# Swap by swap: a minibinder for UPF0102 protein A3H44_12025

The target is UPF0102 protein A3H44_12025, from Gammaproteobacteria.

Target sequence: MNPRSNPIRIEPSRRRAFGEAQERAAADYLVAQGLQMICANFQCKLGEIDLIMRSPTSLIFVEVRYRRSTAYGTPAESVNYRKQLKLMRTAQSYLKSLQLTNRIPCRFDILGISPGPQPGSLSFDWIQGAFDMG

Starting minibinder: MKRRRSLRTNMRTKSFLFEGKLVQINIFPEYKEDGKDVYKVIIYIDGERKKVEYPKNLDEAFEKVEKLVNE

Predicted complex (target, then binder):
């Protein structure tokens, strides 16, 4: 079925390739954990979302963050309230563009990436459900 | 004072290579005890469940990983 040019155009934010090695590593890690890749670098005038992934039950909006050191503290040190609001508004725009508003469970995850204990390796710190749609 | 909405997690997973082995630590918030957070952590090495711990802080979980990998 070819995609139609209809009046209500769904325009996924698209970049030709992952622009950053960290986001590529993040996507590969999350796919290895069982998630399905939907979109990278979704952008609209309200903001951007690093990765959009899917589980069997939920659509997952992922903020990828690089950290120089490991930290086990609360996520408040990673994503402040203003950033959370921006992500929520951007996600709502994505859902509206696909007519999915209120039709699919959603959550926001944070994926921290830092240098691993072995040289050249990465450490992943995946916080599931870091905040919700509010 | 505004009630802040802290970030809540159902599960936190830390994954990394250590001494050639894949370490995965699943961290679950459990409850508060005497006003302090209590965590349950499950440590996997190369996909094998090795230990269930209730550390006082998450840095203690890392110290136990070092011992488990060297056994």
């Amino acid at each position: 079925m070819n995609p139609r040019s209809n009046p209500i155009r769904i325009e996924p934010s698209r970049r030709r390739a992952f622009g950053e090695a960290q986001e590529r590593a993040a996507a590969d890690y999350l796919v290895a954990q069982g998630l399905q890749m939907i979109c990278a670098n979704f952008q609209c005038k309200l903001g951007e979302i690093d990765l959009i992934m899917r589980s069997p039950t939920s659509l997952i909006f992922v903020e990828v963050r690089y950290r120089r050191s490991t930290a086990y503290g609360t996520p408040a040190e990673s994503v402040n309230y203003r950033k959370q609001l921006k992500l929520m508004r951007t996600a709502q725009s994505y859902l509206k563009s696909l007519q999915l508003t209120n039709r699919i469970p959603c959550r926001f995850d944070i994926l921290g990436i830092s240098p691993g204990p072995q040289p050249g390796s990465l450490s992943f710190d995946w916080i599931q459900g870091a905040f919700d749609m509010g | 004072m505004k009630r802040r909405r802290s970030l809540r997690t159902n599960m936190r997973t830390k994954s990394f290579l250590f001494e050639g082995k894949l370490v995965q630590i699943n961290i679950f918030p459990e409850y508060k005890e005497d006003g302090k957070d209590v965590y349950k952590v499950i440590i996997y090495i190369d996909g094998e469940r090795k230990k269930v711990e209730y550390p006082k802080n998450l840095d203690e979980a890392f110290e136990k990983v070092e011992k488990l990998v060297n056994e």

Every structure and effect on binding described here is a model's estimate, presumably reasonable but never measured.

## Trial 1: Lys14Glu

Lys14, on the binder's first strand, only grazes target Tyr72, Ser123, Phe124 and Asp125. With glutamate here, predicted affinity decreases sharply. The variant has no reliable bound position, plausibly because its new negative charge is repelled by Asp125.

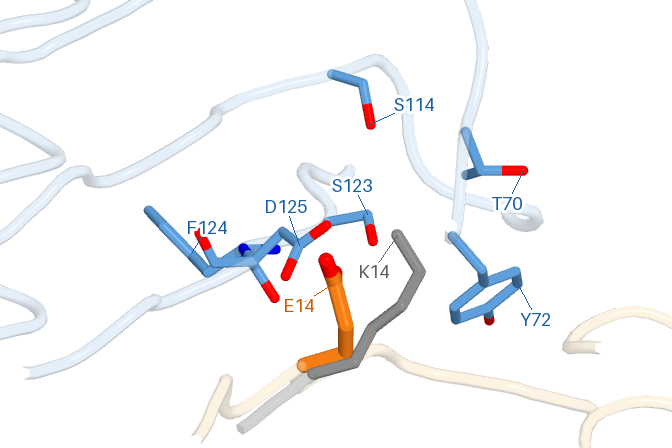
Lys14Glu laid onto the parent's pose near target Tyr72, Ser123, Phe124 and Asp125, with the old side chain gray, the new one orange and target residues blue. Only one of the repeated predictions is pictured each time, with dashes for its possible hydrogen bonds; only those that persist from model to model count as bonds in the text.

## Trial 2: Leu7Lys

Leu7 sits in the binder's first helix and makes no lasting contact with the target. Predicted affinity is essentially unchanged, and the swap is not kept. Lysine finds no steady partner either, which probably explains why the added charge matters so little.

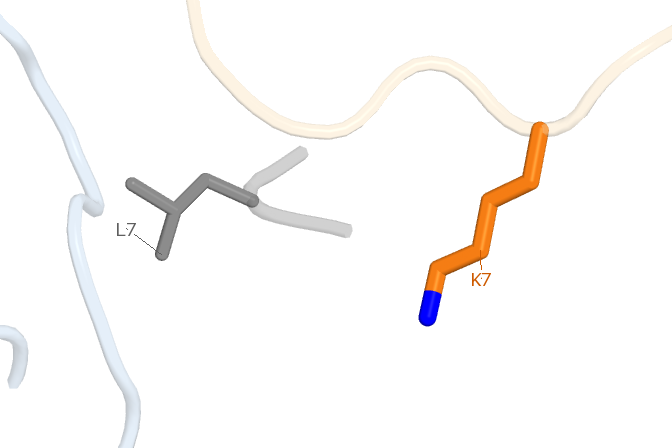
Leu7Lys, with the old binder laid onto the new pose and no target residue near enough to draw.

## Trial 3: Arg12Ile/Thr13Met

On the binder's first strand, Arg12 forms a salt bridge with target Asp125 and rests against Ile127, though it lies near the target's like-charged Arg67. Its neighbor Thr13 lies against target Trp126, their backbones hydrogen-bonded. The variant is expected to be a much weaker binder. It cannot be placed with confidence; losing the salt bridge is a likely cause, but methionine may contribute.

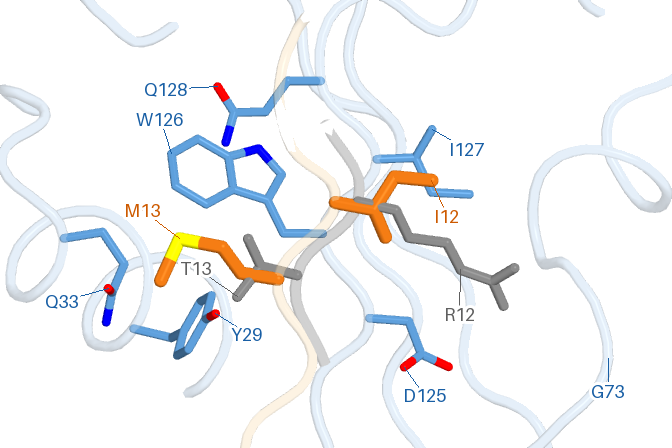
Arg12Ile/Thr13Met, with target residues including Asp125, Trp126 and Ile127.

## Trial 4: Leu7Phe

Phenylalanine replaces the binder's Leu7, which has no steady target partner. The result is level by the score, so the parent sequence stands. The ring makes no lasting contact, and a salt bridge that appears between binder Lys14 and target Asp125 brings no evident benefit.

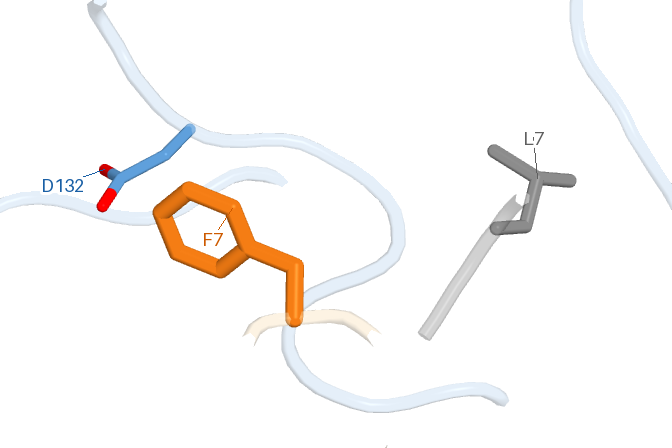
Leu7Phe near target Asp132, with the old binder laid onto the new pose.

## Trial 5: Thr13Ser/Leu58Lys

Binder Thr13 pairs with target Trp126, while Leu58, in the binder's second helix, brushes target Tyr72. This pair of swaps is far inferior by the score, and no dependable complex emerges. Serine favors strands less than threonine does, and lysine puts a charge at a hydrophobic position; either could be responsible.

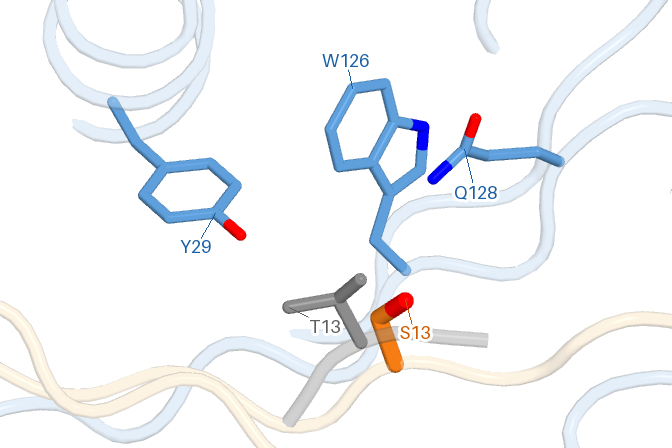
Thr13Ser with target Tyr29, Trp126 and Gln128.

## Trial 6: Phe16Leu

Phe16, on the binder's first strand, rests against target Pro117 and Ser123. Predicted affinity decreases with leucine. The same partners remain in contact, so the difference probably lies in fit: a broad, flat ring can cover proline better than a smaller, branched side chain.

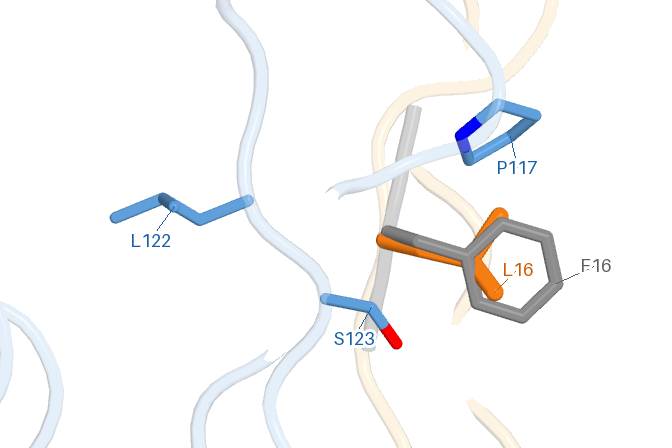
Phe16Leu with target Pro117, Leu122 and Ser123.

## Trial 7: Leu7Phe/Glu19Phe

Binder Leu7 has no regular contact, whereas Glu19, in a binder loop, makes a backbone hydrogen bond to target Gln118. Predicted affinity barely moves, and neither swap is retained. Phe7 stays unengaged, Phe19 merely skims Gln118, and binder Lys14 again bridges to target Asp125. The lost hydrogen bond may be minor, or offset by other changes.

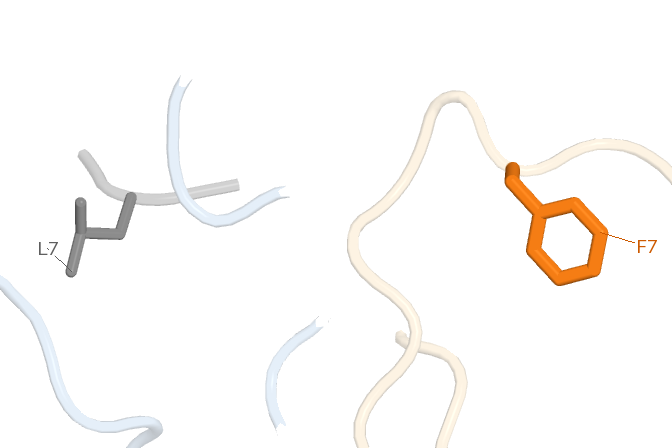
Leu7Phe, with the old binder laid onto the new pose and no target residue in drawing range.

## Trial 8: Phe16Leu/Asp59Pro

Binder Phe16 covers target Pro117 and Ser123, and Asp59, in the binder's second helix, lightly touches target Tyr72. The combination is inferior by the score. Leu16 keeps both partners and, along with binder Glu66, reaches Tyr72, while Pro59 has no steady contact. The added packing apparently fails to make up for the missing ring, though proline may also disturb the helix.

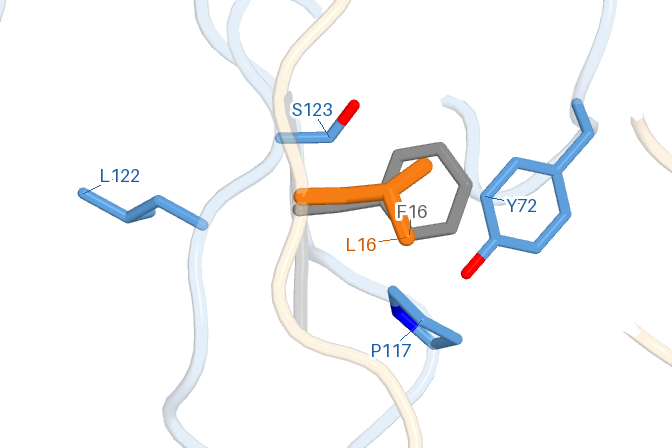
Phe16Leu with target Tyr72, Pro117, Leu122 and Ser123.

## Trial 9: Lys14Ile/Ser15Thr

Binder Lys14 only skirts target Asp125 and nearby residues. Next to it, Ser15 leans on and hydrogen-bonds to target Tyr29, and pairs its backbone with target Phe124. The variant is expected to be a stronger binder and becomes the parent sequence.

Ile14 now sits against Asp125, and Thr15 preserves all of serine's contacts. Both new residues branch at the beta carbon, a shape that favors strands and may steady this one for pairing. Neither swap can be credited alone.

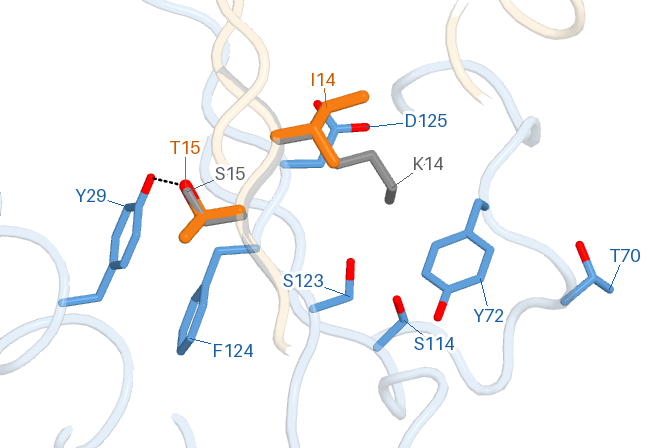
Lys14Ile/Ser15Thr, with target residues including Tyr29, Tyr72, Phe124 and Asp125.

## Trial 10: Phe16Asn

A small polar amide replaces the binder ring that lies against target Pro117 and Ser123. Relative to the new parent sequence, predicted affinity decreases. Asn16 keeps both contacts and adds a hydrogen bond to target Tyr72, which seems a poor trade for the aromatic surface.

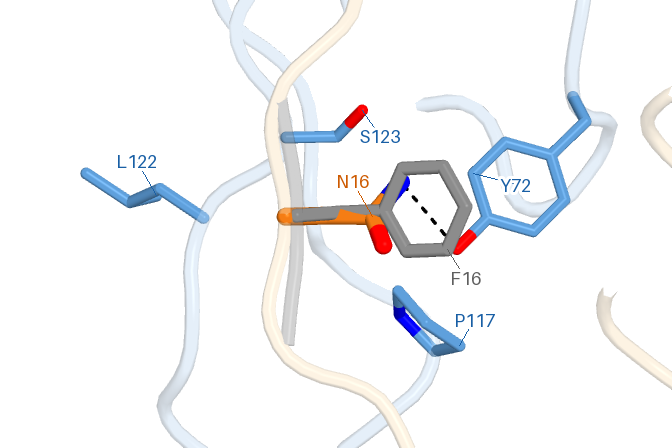
Phe16Asn with target Tyr72, Pro117, Leu122 and Ser123.

## Trial 11: Arg12Tyr

Binder Arg12 still bridges to target Asp125 and lies along Ile127. Tyrosine is expected to make a far weaker binder. No trustworthy pose is found, as in trial 3, but this time position 12 alone is responsible. The likely need is for a long, positive side chain opposite Asp125.

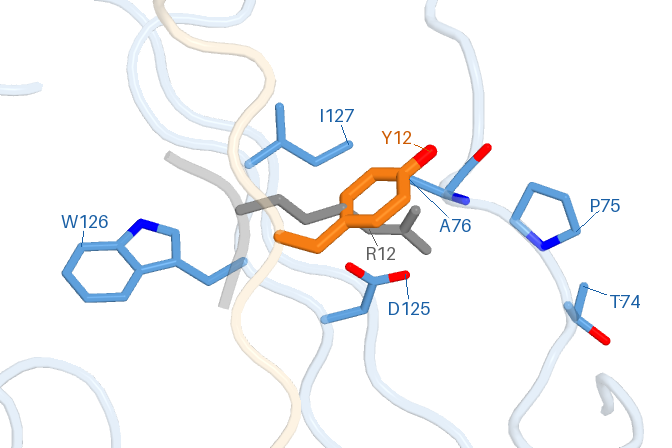
Arg12Tyr laid onto the parent's pose, with target residues including Asp125, Trp126 and Ile127.

## Trial 12: Thr13Leu/Phe16Thr

Binder Thr13 contacts target Trp126, and binder Phe16 contacts target Pro117 and Ser123. By the score, the double swap is inferior. Leu13 retains the packing and backbone bond with Trp126, while Thr16 touches and hydrogen-bonds to Ser123 but loses Pro117. Removing the ring could account for the decline, although Leu13 is not tested alone.

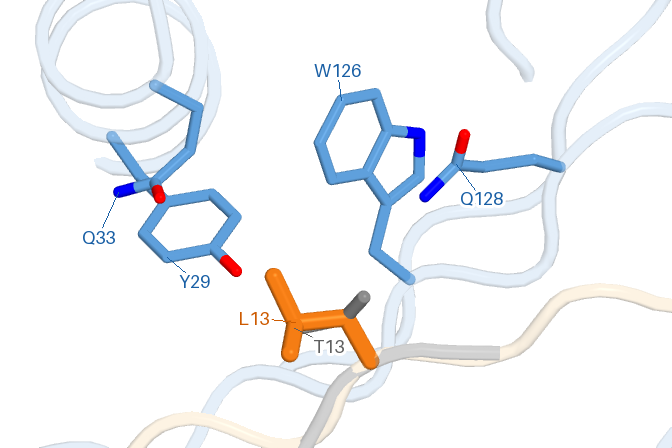
Thr13Leu with target Tyr29, Gln33, Trp126 and Gln128.

## Trial 13: Arg4Lys/Asn10Ser

In the binder, first-helix Arg4 has no stable contact, and loop residue Asn10 just reaches target Gln128 and Gly129. Predicted affinity holds about steady, so the parent sequence stays. Lys4 remains unengaged and Ser10 grazes the same residues plus target Ile127, so these mild swaps seem to leave the interface much as it is.

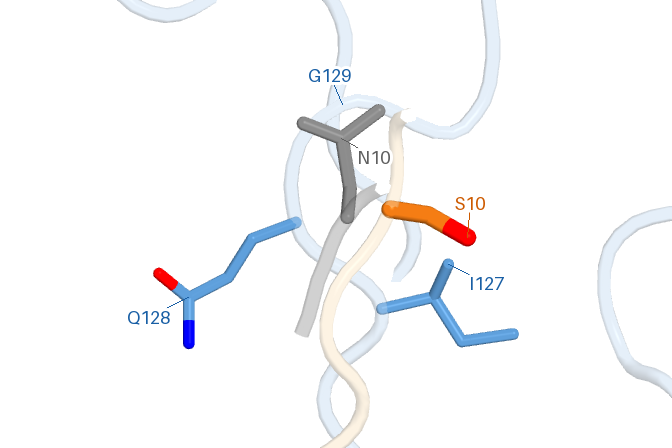
Asn10Ser with target Ile127, Gln128 and Gly129.

## Trial 14: Leu7Arg

Arginine replaces binder Leu7, which still lacks a consistent partner. The two designs are comparable by the score, and leucine stays. Like lysine and phenylalanine, arginine gains no lasting contact, suggesting that this position lies outside the interface.

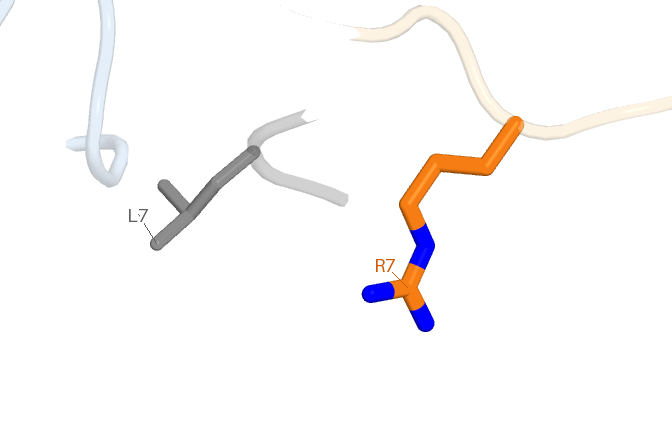
Leu7Arg, with the old binder laid onto the new pose and no target residue close enough to show.

## Trial 15: Thr15Asn/Phe18Tyr

On the binder's first strand, Thr15 engages target Tyr29 and Phe124, and Phe18 presses against target Pro117. Predicted affinity decreases steeply. With no reliable complex, contacts cannot explain why. Asparagine is a poor strand former and tyrosine adds a hydroxyl that may be awkward to bury, so both are suspects.

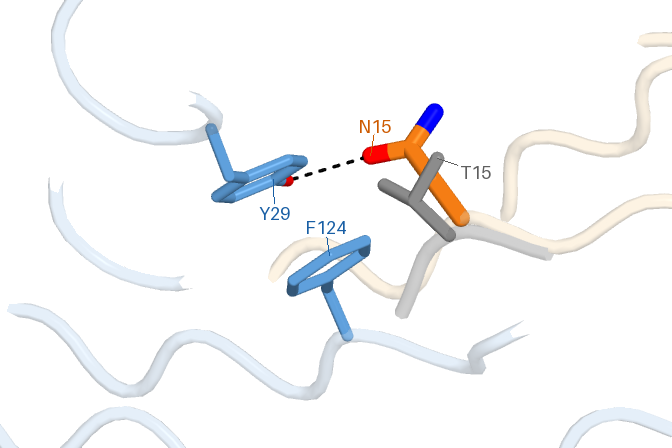
Thr15Asn with target Tyr29 and Phe124.

## Trial 16: Glu19Gln/Glu53Ile

Binder Glu19 makes a backbone hydrogen bond to target Gln118, while Glu53, on the binder's fourth strand, has no steady target contact. The variant is superior by the score, and both swaps join the parent sequence.

The contacts offer no explanation, since Gln19 keeps the bond and Ile53 gains no partner. Removing two negative charges might help, as might a better strand former at position 53.

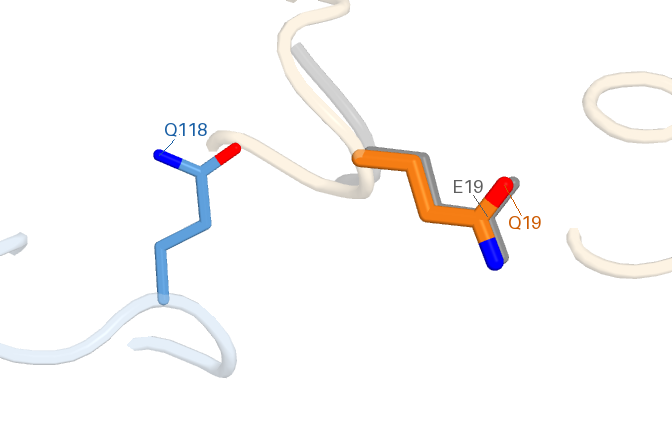
Glu19Gln with target Gln118.

## Trial 17: Asn10Pro

In the current parent sequence, Asn10 rests on target Gln128 from the loop just before the binder's first strand. Predicted affinity increases with proline, and the swap is kept.

The binder shifts, and Pro10 makes a backbone hydrogen bond to Gln128. Binder Thr13 and Gln24 gain hydrogen bonds to target Gln128 and Gln33, respectively, and binder Leu17 meets target Ser121. Binder Gln19 loses its bond to target Gln118. Proline restricts the backbone and may hold the loop in a shape that suits this arrangement.

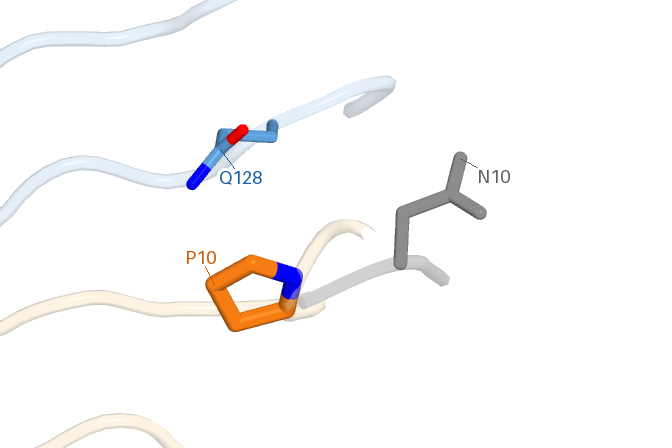
Asn10Pro near target Gln128, with the old binder laid onto the new pose.

## The best design and what the target wants

The best design carries Asn10Pro/Lys14Ile/Ser15Thr/Glu19Gln/Glu53Ile. Its interface is confidently modelled, and it is expected to be a much stronger binder than the starting design.

Final sequence: MKRRRSLRTPMRTITFLFQGKLVQINIFPEYKEDGKDVYKVIIYIDGERKKVIYPKNLDEAFEKVEKLVNE

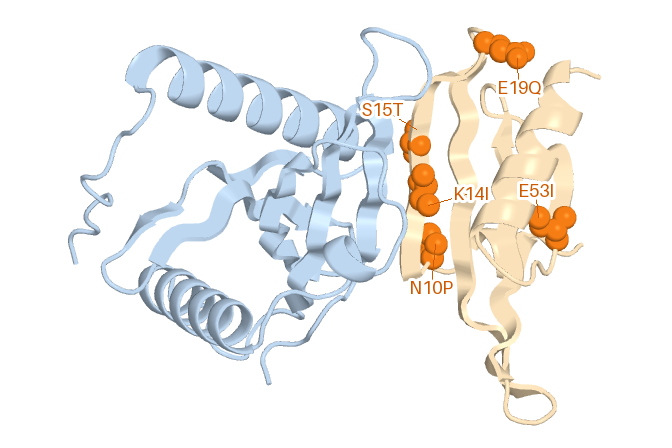
The whole final complex, with the target pale blue, the binder pale orange and side chains that differ from the start as orange spheres.

The predictions favor a binder strand that pairs with the target's own, with binder Met11, Thr13 and Thr15 bonded backbone to backbone with target Gln128, Trp126 and Phe124. Proline suits the entry at position 10, and beta-branched residues appear to suit positions 13 to 15, with Thr15 also hydrogen-bonding to target Tyr29.

They also favor arginine at binder position 12, opposite target Asp125, and an aromatic ring at position 16, against target Pro117. Binder Phe18 shares that proline, and binder Leu58 and Phe62 give target Tyr72 hydrophobic cover, though no trial isolates these three.

The changes to avoid are removing Arg12, placing a negative charge at position 14, and trading Phe16 for a smaller residue, even one that adds a hydrogen bond. Every variant that replaces Thr13 also fares worse, though always alongside another swap, and the swaps tried at position 7 make little predicted difference.